Scientist: The starting design is a 71-residue minibinder against a bacterial MPN domain-containing protein. How does it sit?

Target: MKMDAFNYDSQDEVIAAAIRFVEERATYTTETLQSPRASKDILRLRIGDKEREIFCVLYLNNQHQLLKVDELFMGTIDGAAVYPREIAKAALAHNAAAVILGHNHPSGITEPSSADRRITERIVSALGLLDIRVLDHVIVSTNSTFSFAEEGLL

Starting design: MRLRRLRASPEHAAAVTADVPPEEYEEAKREAEEIMEEEGVDLSEAELRYLFALSVLLGGTIREIYRRFFR

In silico complex, binder last:
Amino acid sequence: MKMDAFNYDSQDEVIAAAIRFVEERATYTTETLQSPRASKDILRLRIGDKEREIFCVLYLNNQHQLLKVDELFMGTIDGAAVYPREIAKAALAHNAAAVILGHNHPSGITEPSSADRRITERIVSALGLLDIRVLDHVIVSTNSTFSFAEEGLL
Amino acid sequence: MRLRRLRASPEHAAAVTADVPPEEYEEAKREAEEIMEEEGVDLSEAELRYLFALSVLLGGTIREIYRRFFR
């Protein structure tokens, strides 16, 4: 089989275009991030297949329209270091009323770890101090997703 | 005075400051007392705890936080 360089570049270009499309819909159309599906789509596209753990924050206005997506470095392949202070500062800078959190598990298992639960609680407390709502935390992999909100953990 | 006041939650303030030594609050309270005298305002203990929690969360002095959120 001939390995076509266009196929590799074309895949990355299609993924980038899909990300732009879904984020533009979340930003500028009548559709909003009121359900987990839109946030799951964005997160799976951006980070679902990454080999490193990446933590994302979706910043939202009062109408749950997307203002910004930040991808935060997780430190190491096996670890995560997420700083509630930096999320709080970014939320204020974007004038966010709410956020959706997300990250991937390269293992493919989307059940939250105790560390995932703990960092979620810390971010909720930090943003709650600023009257900014955490609407969900979505864990993604190549093949599956987990929503804290759908499972009653938020 | 024009206030951009956030709603305070004692639970969130307590959570944010849970690992901070208590003497840091006493230092923050003394700085806030200077501000109260200078500005002619009276802040409750709850408001002082909230100011302190914001300074722990965001960094900065009590005076900077007061100017940003309470004026």
């Amino acid at each position: 089989m001939k390995m076509d360089a266009f196929n590799y570049d074309s895949q990355d270009e299609v993924i980038a275009a899909a990300i732009r499309f879904v984020e533009e819909r979340a930003t500028y159309t009548t559709e909003t991030l009121q359900s987990p599906r839109a946030s799951k789509d964005i997160l799976r596209l951006r980070i679902g297949d990454k080999e490193r753990e990446i933590f994302c924050v979706l910043y939202l206005n009062n109408q749950h329209q997307l203002l910004k997506v930040d991808e935060l470095f997780m430190g190491t392949i096996d670890g995560a270091a997420v700083y509630p202070r930096e999320i709080a500062k970014a939320a204020l800078a974007h004038n966010a009323a709410a956020v959706i959190l997300g990250h991937n598990h390269p293992s493919g298992i989307t059940e939250p770890s105790s560390a995932d639960r703990r960092i979620t609680e810390r971010i909720v407390s930090a943003l709650g101090l600023l009257d900014i709502r955490v609407l969900d935390h979505v864990i993604v992999s190549t093949n599956s997703t987990f929503s804290f909100a759908e499972e009653g953990l938020l | 005075m024009r206030l951009r006041r956030l709603r305070a939650s004692p639970e969130h303030a307590a959570a944010v400051t849970a690992d901070v030594p208590p003497e840091e609050y006493e230092e923050a309270k003394r700085e806030a007392e200077e501000i109260m005298e200078e500005e002619g305002v009276d802040l409750s203990e709850a408001e002082l705890r909230y100011l302190f929690a914001l300074s722990v969360l965001l960094g900065g002095t009590i005076r900077e936080i007061y100017r940003r959120f309470f004026r």

Colleague: Its first and third helices meet a mostly helical patch centered on target L129. Binder H12, V16, Y50, A53, L54 and L57 surround that leucine, and Y50 hydrogen-bonds to its backbone. The backbones of binder V56 and L57 hydrogen-bond to target R85, while binder L58 rests against target L92. Every structure and binding effect here is computed, not measured.

Scientist: With that as the reference, what does V16->I do?

Colleague: The calculation disfavors it. Valine in the binder's first helix lies against target L129, whereas isoleucine meets S125 and A126 instead. The extra carbon seems to redirect the side chain away from a useful hydrophobic partner.

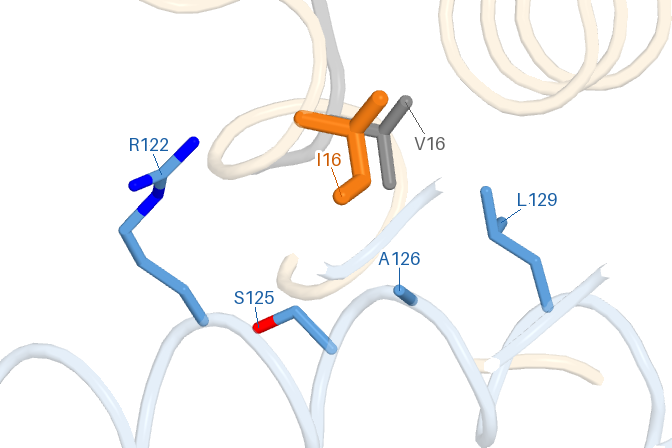
V16->I near target S125, A126 and L129, with the old side chain gray, the new one orange and target residues blue. Throughout, dashed lines are the polar contacts of just the one model drawn; some don't hold up in repeat predictions, and the text doesn't count them.

Scientist: And Y50->Q, in the third helix?

Colleague: This is favored and becomes the reference. Glutamine keeps the hydrogen bond to target L129's backbone without the ring's packing, and target L130 trades binder L57 for L54 as a partner. The ring appears dispensable, though the gain has no obvious source.

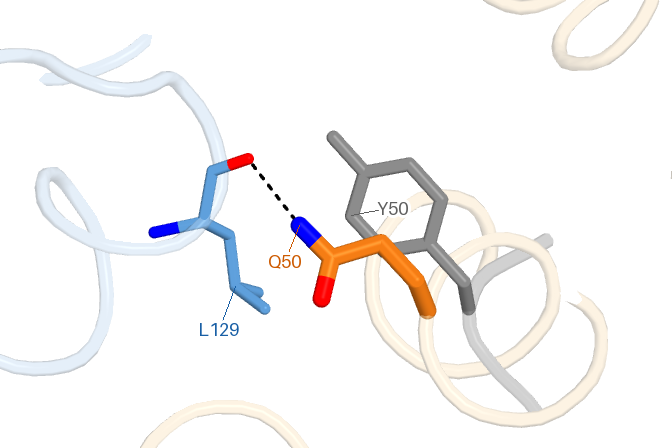
Y50->Q beside target L129.

Scientist: What about A13->F with L57->Y?

Colleague: The pair is strongly disfavored, with no reliable placement on the target. Binder A13 only grazes target L129, but L57 nestles among target R85, A88, A126 and L129. Either ring might crowd the interface.

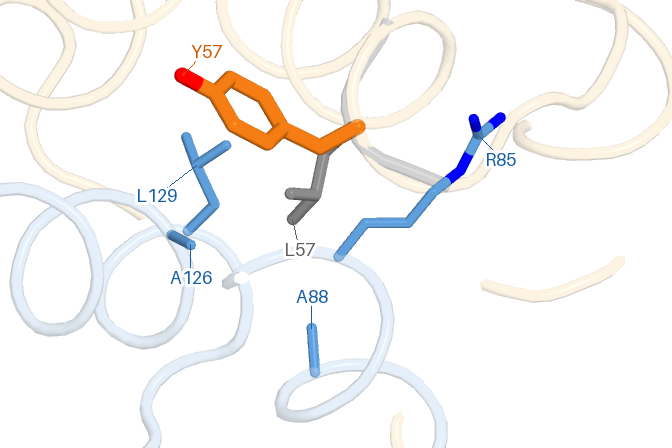
L57->Y overlaid on the reference pose, with target R85, A88, A126 and L129.

Scientist: How do A15->I and A18->E fare together?

Colleague: The calculation favors them, and both carry forward. Binder A15 just brushes target S125, while isoleucine reaches across E121 and S125. In the following loop, E18 forms a salt bridge with target R118, where alanine has no lasting partner. Either could outweigh binder L57's lost contact with target L129.

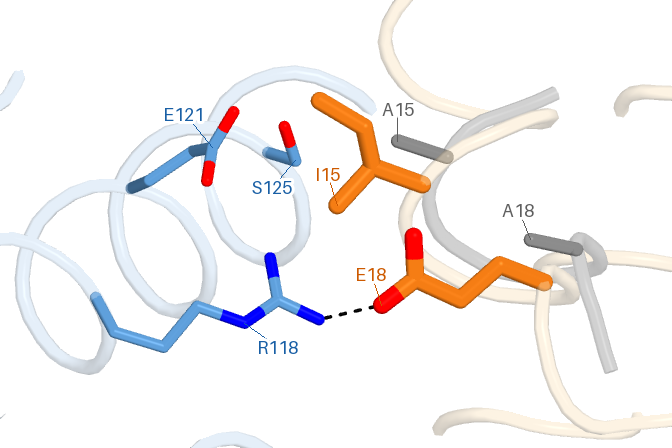
A15->I and A18->E with target R118, E121 and S125.

Scientist: Suppose we combine A13->E and A53->G.

Colleague: That variant is heavily disfavored, and its position is uncertain. Glutamate puts a charge near hydrophobic target L129, while glycine removes the methyl group resting against it and may loosen the third helix. Their effects can't be separated.

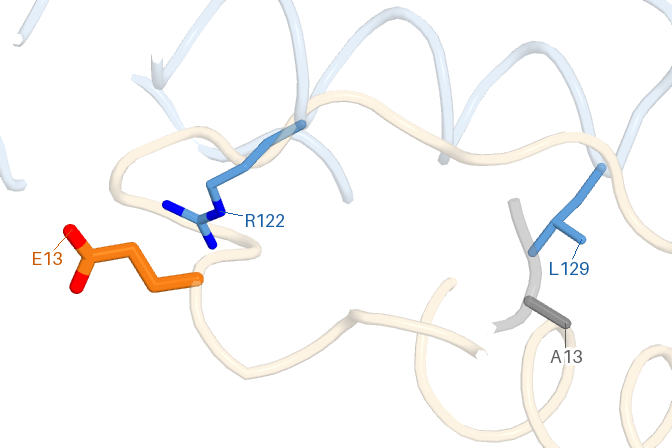
A13->E superimposed on the reference pose, near target R122 and L129.

Scientist: What happens with H12->R and E18->K?

Colleague: They are disfavored by a wide margin. Arginine retains histidine's contacts with target S125, G128 and L129, but lysine loses the salt bridge to target R118. Binder A53 also leaves target L129, while binder L6 finds target D131. Reversing the charge near R118 is a plausible cause, though it isn't isolated.

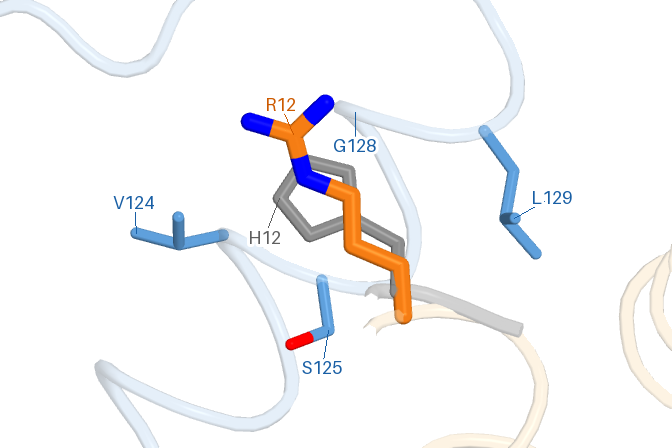
H12->R beside target V124, S125, G128 and L129.

Scientist: And two methionines, I15->M and L57->M?

Colleague: The calculation strongly disfavors them. Binder M15 keeps target S125 but loses E121. Binder M57 retains leucine's contacts and even adds target L129 and L130, so touching more residues guarantees nothing. Flexible methionine may fit less snugly than the branched side chains it replaces.

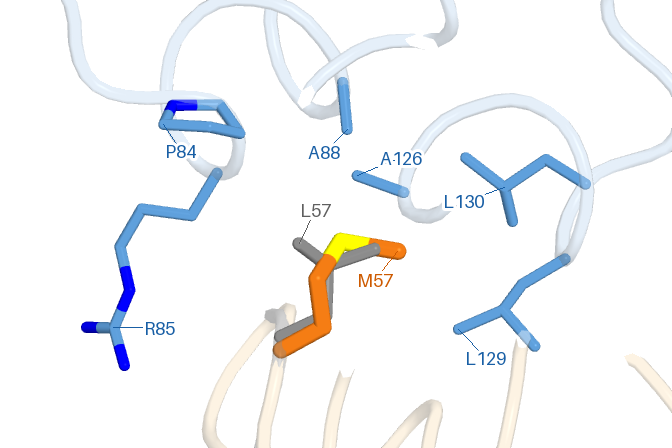
L57->M with target R85, A88, A126, L129 and L130.

Scientist: Take L57->K with L58->V.

Colleague: This is sharply disfavored, leaving no dependable bound arrangement. Lysine would bring positive charge near target R85 and into leucine's largely nonpolar seat. Valine may also be too short to reach target L92.

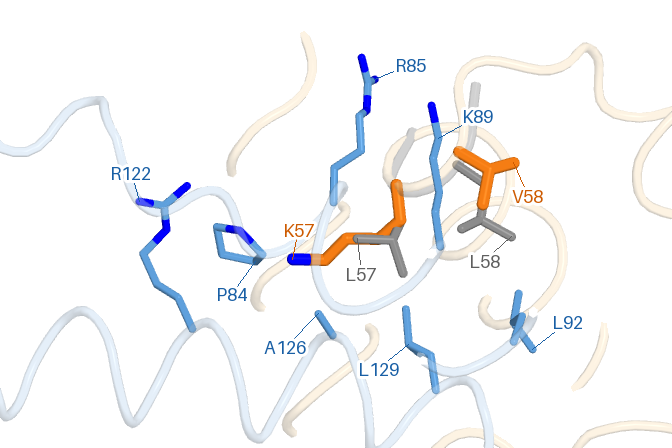
L57->K and L58->V laid over the reference pose, near target R85, K89, L92 and A126.

Scientist: What does L57->W do alone?

Colleague: It is strongly disfavored too, and the binder finds no convincing position. Here the substitution itself is responsible. Tryptophan is hydrophobic, but probably too bulky for the space leucine fills between target R85, A88 and A126.

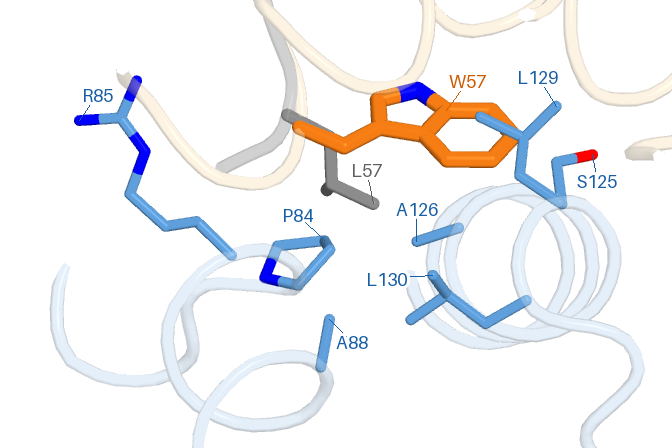
L57->W overlaid on the reference pose, among target R85, A88, A126 and L130.

Scientist: And L57->R?

Colleague: Again the calculation disfavors it heavily and cannot place the binder reliably. A long cation probably suits neither the small alanines at target 88 and 126 nor the charge of R85. With the tryptophan result, this suggests both shape and polarity matter.

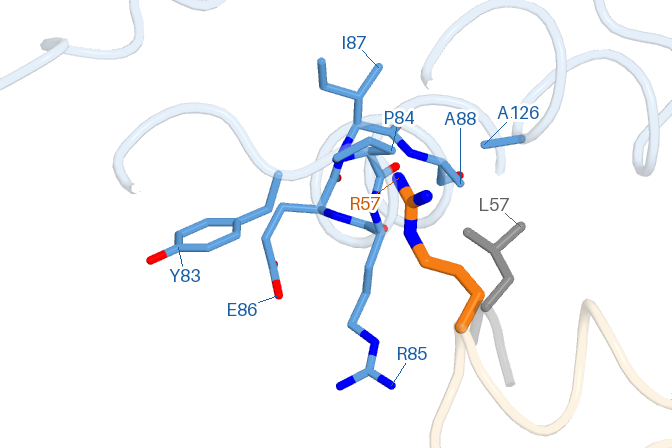
L57->R superimposed on the reference pose, near target P84, R85, A88 and A126.

Scientist: How about L54->M with L57->S?

Colleague: The combination is greatly disfavored, with the docking unresolved. Serine would leave much of leucine's space empty, while methionine alters the side chain covering target L129 and L130. Either could undermine the third helix's fit.

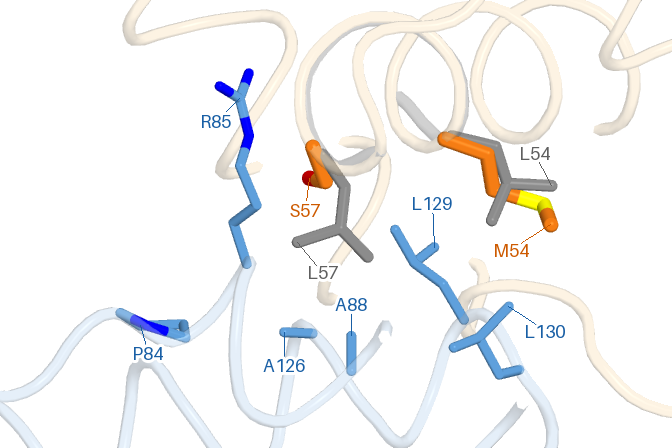
L54->M and L57->S laid over the reference pose, with target R85, A88, L129 and L130.

Scientist: Back in the first helix, what about V16->A?

Colleague: The calculation disfavors it by a large margin. Valine now lies against target S125 and L129, whereas alanine only skims L129. Both the larger isoleucine and the smaller alanine give up that packing, suggesting valine's size matches the site.

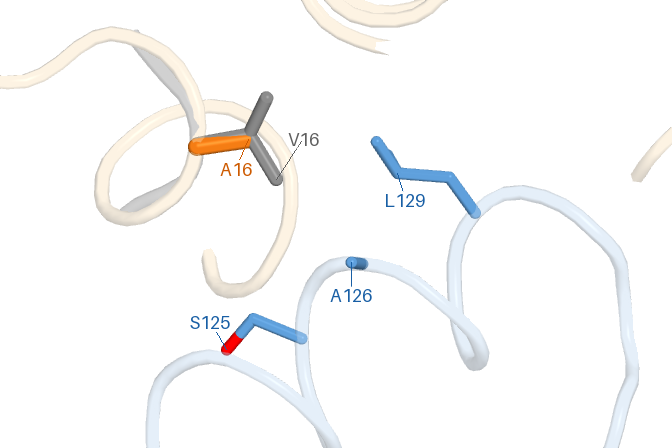
V16->A beside target S125, A126 and L129.

Scientist: What comes of H12->S and E18->W?

Colleague: They are strongly disfavored. Serine keeps target S125 but loses G128 and L129, and binder V16 slips off S125. Tryptophan forfeits the salt bridge to target R118 and finds no stable partner. Both variants that remove E18 do poorly, but both also change H12.

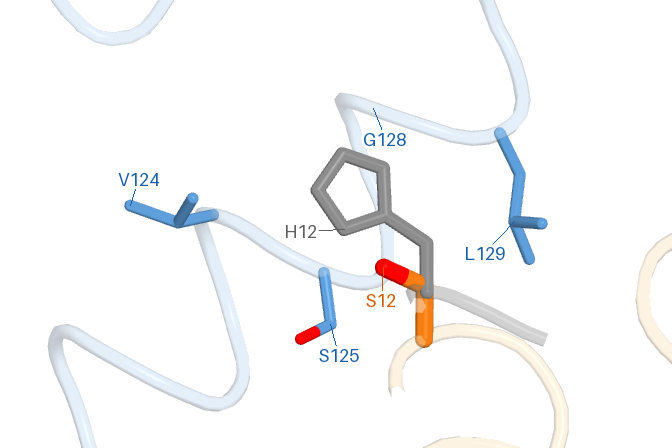
H12->S near target V124, S125, G128 and L129.

Scientist: And L57->Q with L58->F?

Colleague: That pair is heavily disfavored and yields no trustworthy complex. Glutamine puts a polar amide where leucine meets target A88 and A126, and phenylalanine adds bulk beside target L92. Position 57's history makes glutamine suspect, without clearing phenylalanine.

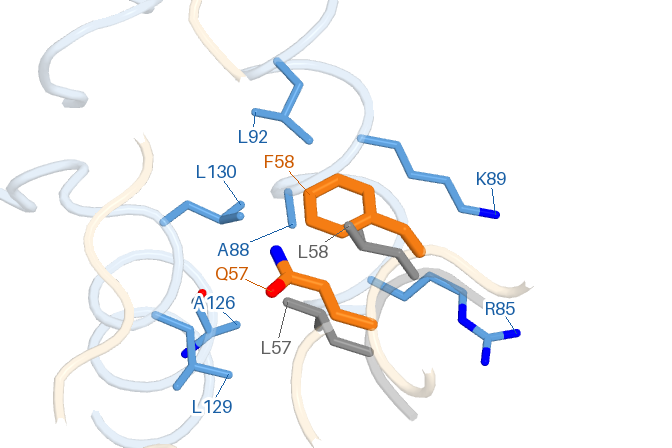
L57->Q and L58->F overlaid on the reference pose, with target R85, A88, L92 and A126.

Scientist: What does L54->E do?

Colleague: By itself it is sharply disfavored, leaving the binder's placement in doubt. Leucine covers target L129 and L130. Burying a carboxylate there would likely cost it its surrounding water, with no compensating charge.

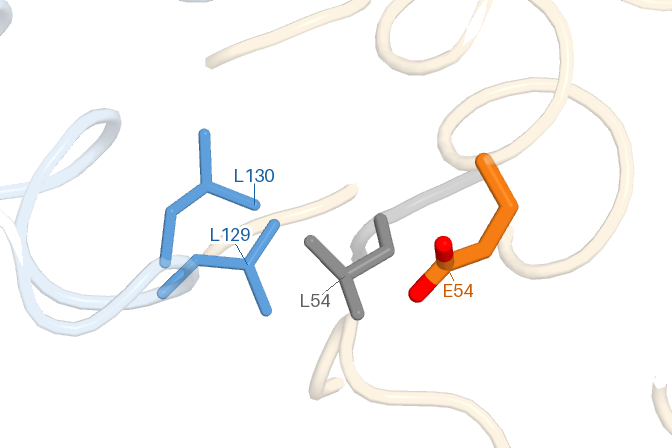
L54->E superimposed on the reference pose, beside target L129 and L130.

Scientist: And S9->N with A13->V?

Colleague: The calculation favors this pair, making it the reference. Loop residue N9 loses serine's faint contact with target L129, and V13 grazes that leucine as alanine does. Elsewhere, binder L57 regains target L130, binder L6 shifts from L130 to D131, and binder H12 leaves G128 and L129. Binder E11 also approaches the like-charged target E121. These mixed changes don't explain the gain.

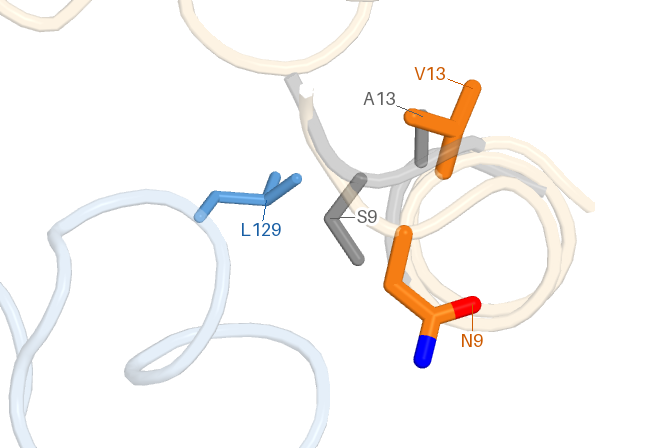
S9->N and A13->V near target L129.

Scientist: Which design is best overall?

Colleague: That one, carrying S9->N, A13->V, A15->I, A18->E and Y50->Q. It is strongly favored over the start, and its predicted interface is confident.

Final design: MRLRRLRANPEHVAIVTEDVPPEEYEEAKREAEEIMEEEGVDLSEAELRQLFALSVLLGGTIREIYRRFFR

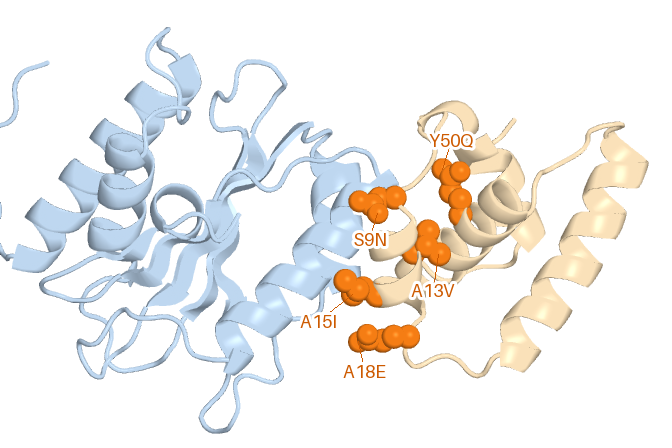
The final complex, with the target pale blue, the binder pale orange and side chains that differ from the start as orange spheres.

Scientist: So what does this target want from a binder?

Colleague: The predictions favor a closely fitted hydrophobic center. Binder 57 prefers leucine against target R85, A88, A126 and L130, with the backbones of 56 and 57 hydrogen-bonding to R85. Target L129 suits leucine at binder 54 and valine at 16, and glutamine beats tyrosine at 50.

At the edges, the evidence comes from paired substitutions. It supports isoleucine at binder 15 along target E121, R122 and S125, and an acid at 18 facing R118. It also supports keeping binder H12 against target S125, binder L58 against target L92, and a small nonpolar residue at 13.

The clearest things to avoid are a bulky ring or positive charge at binder 57, an acid at 54, and either shrinking or enlarging the valine at 16.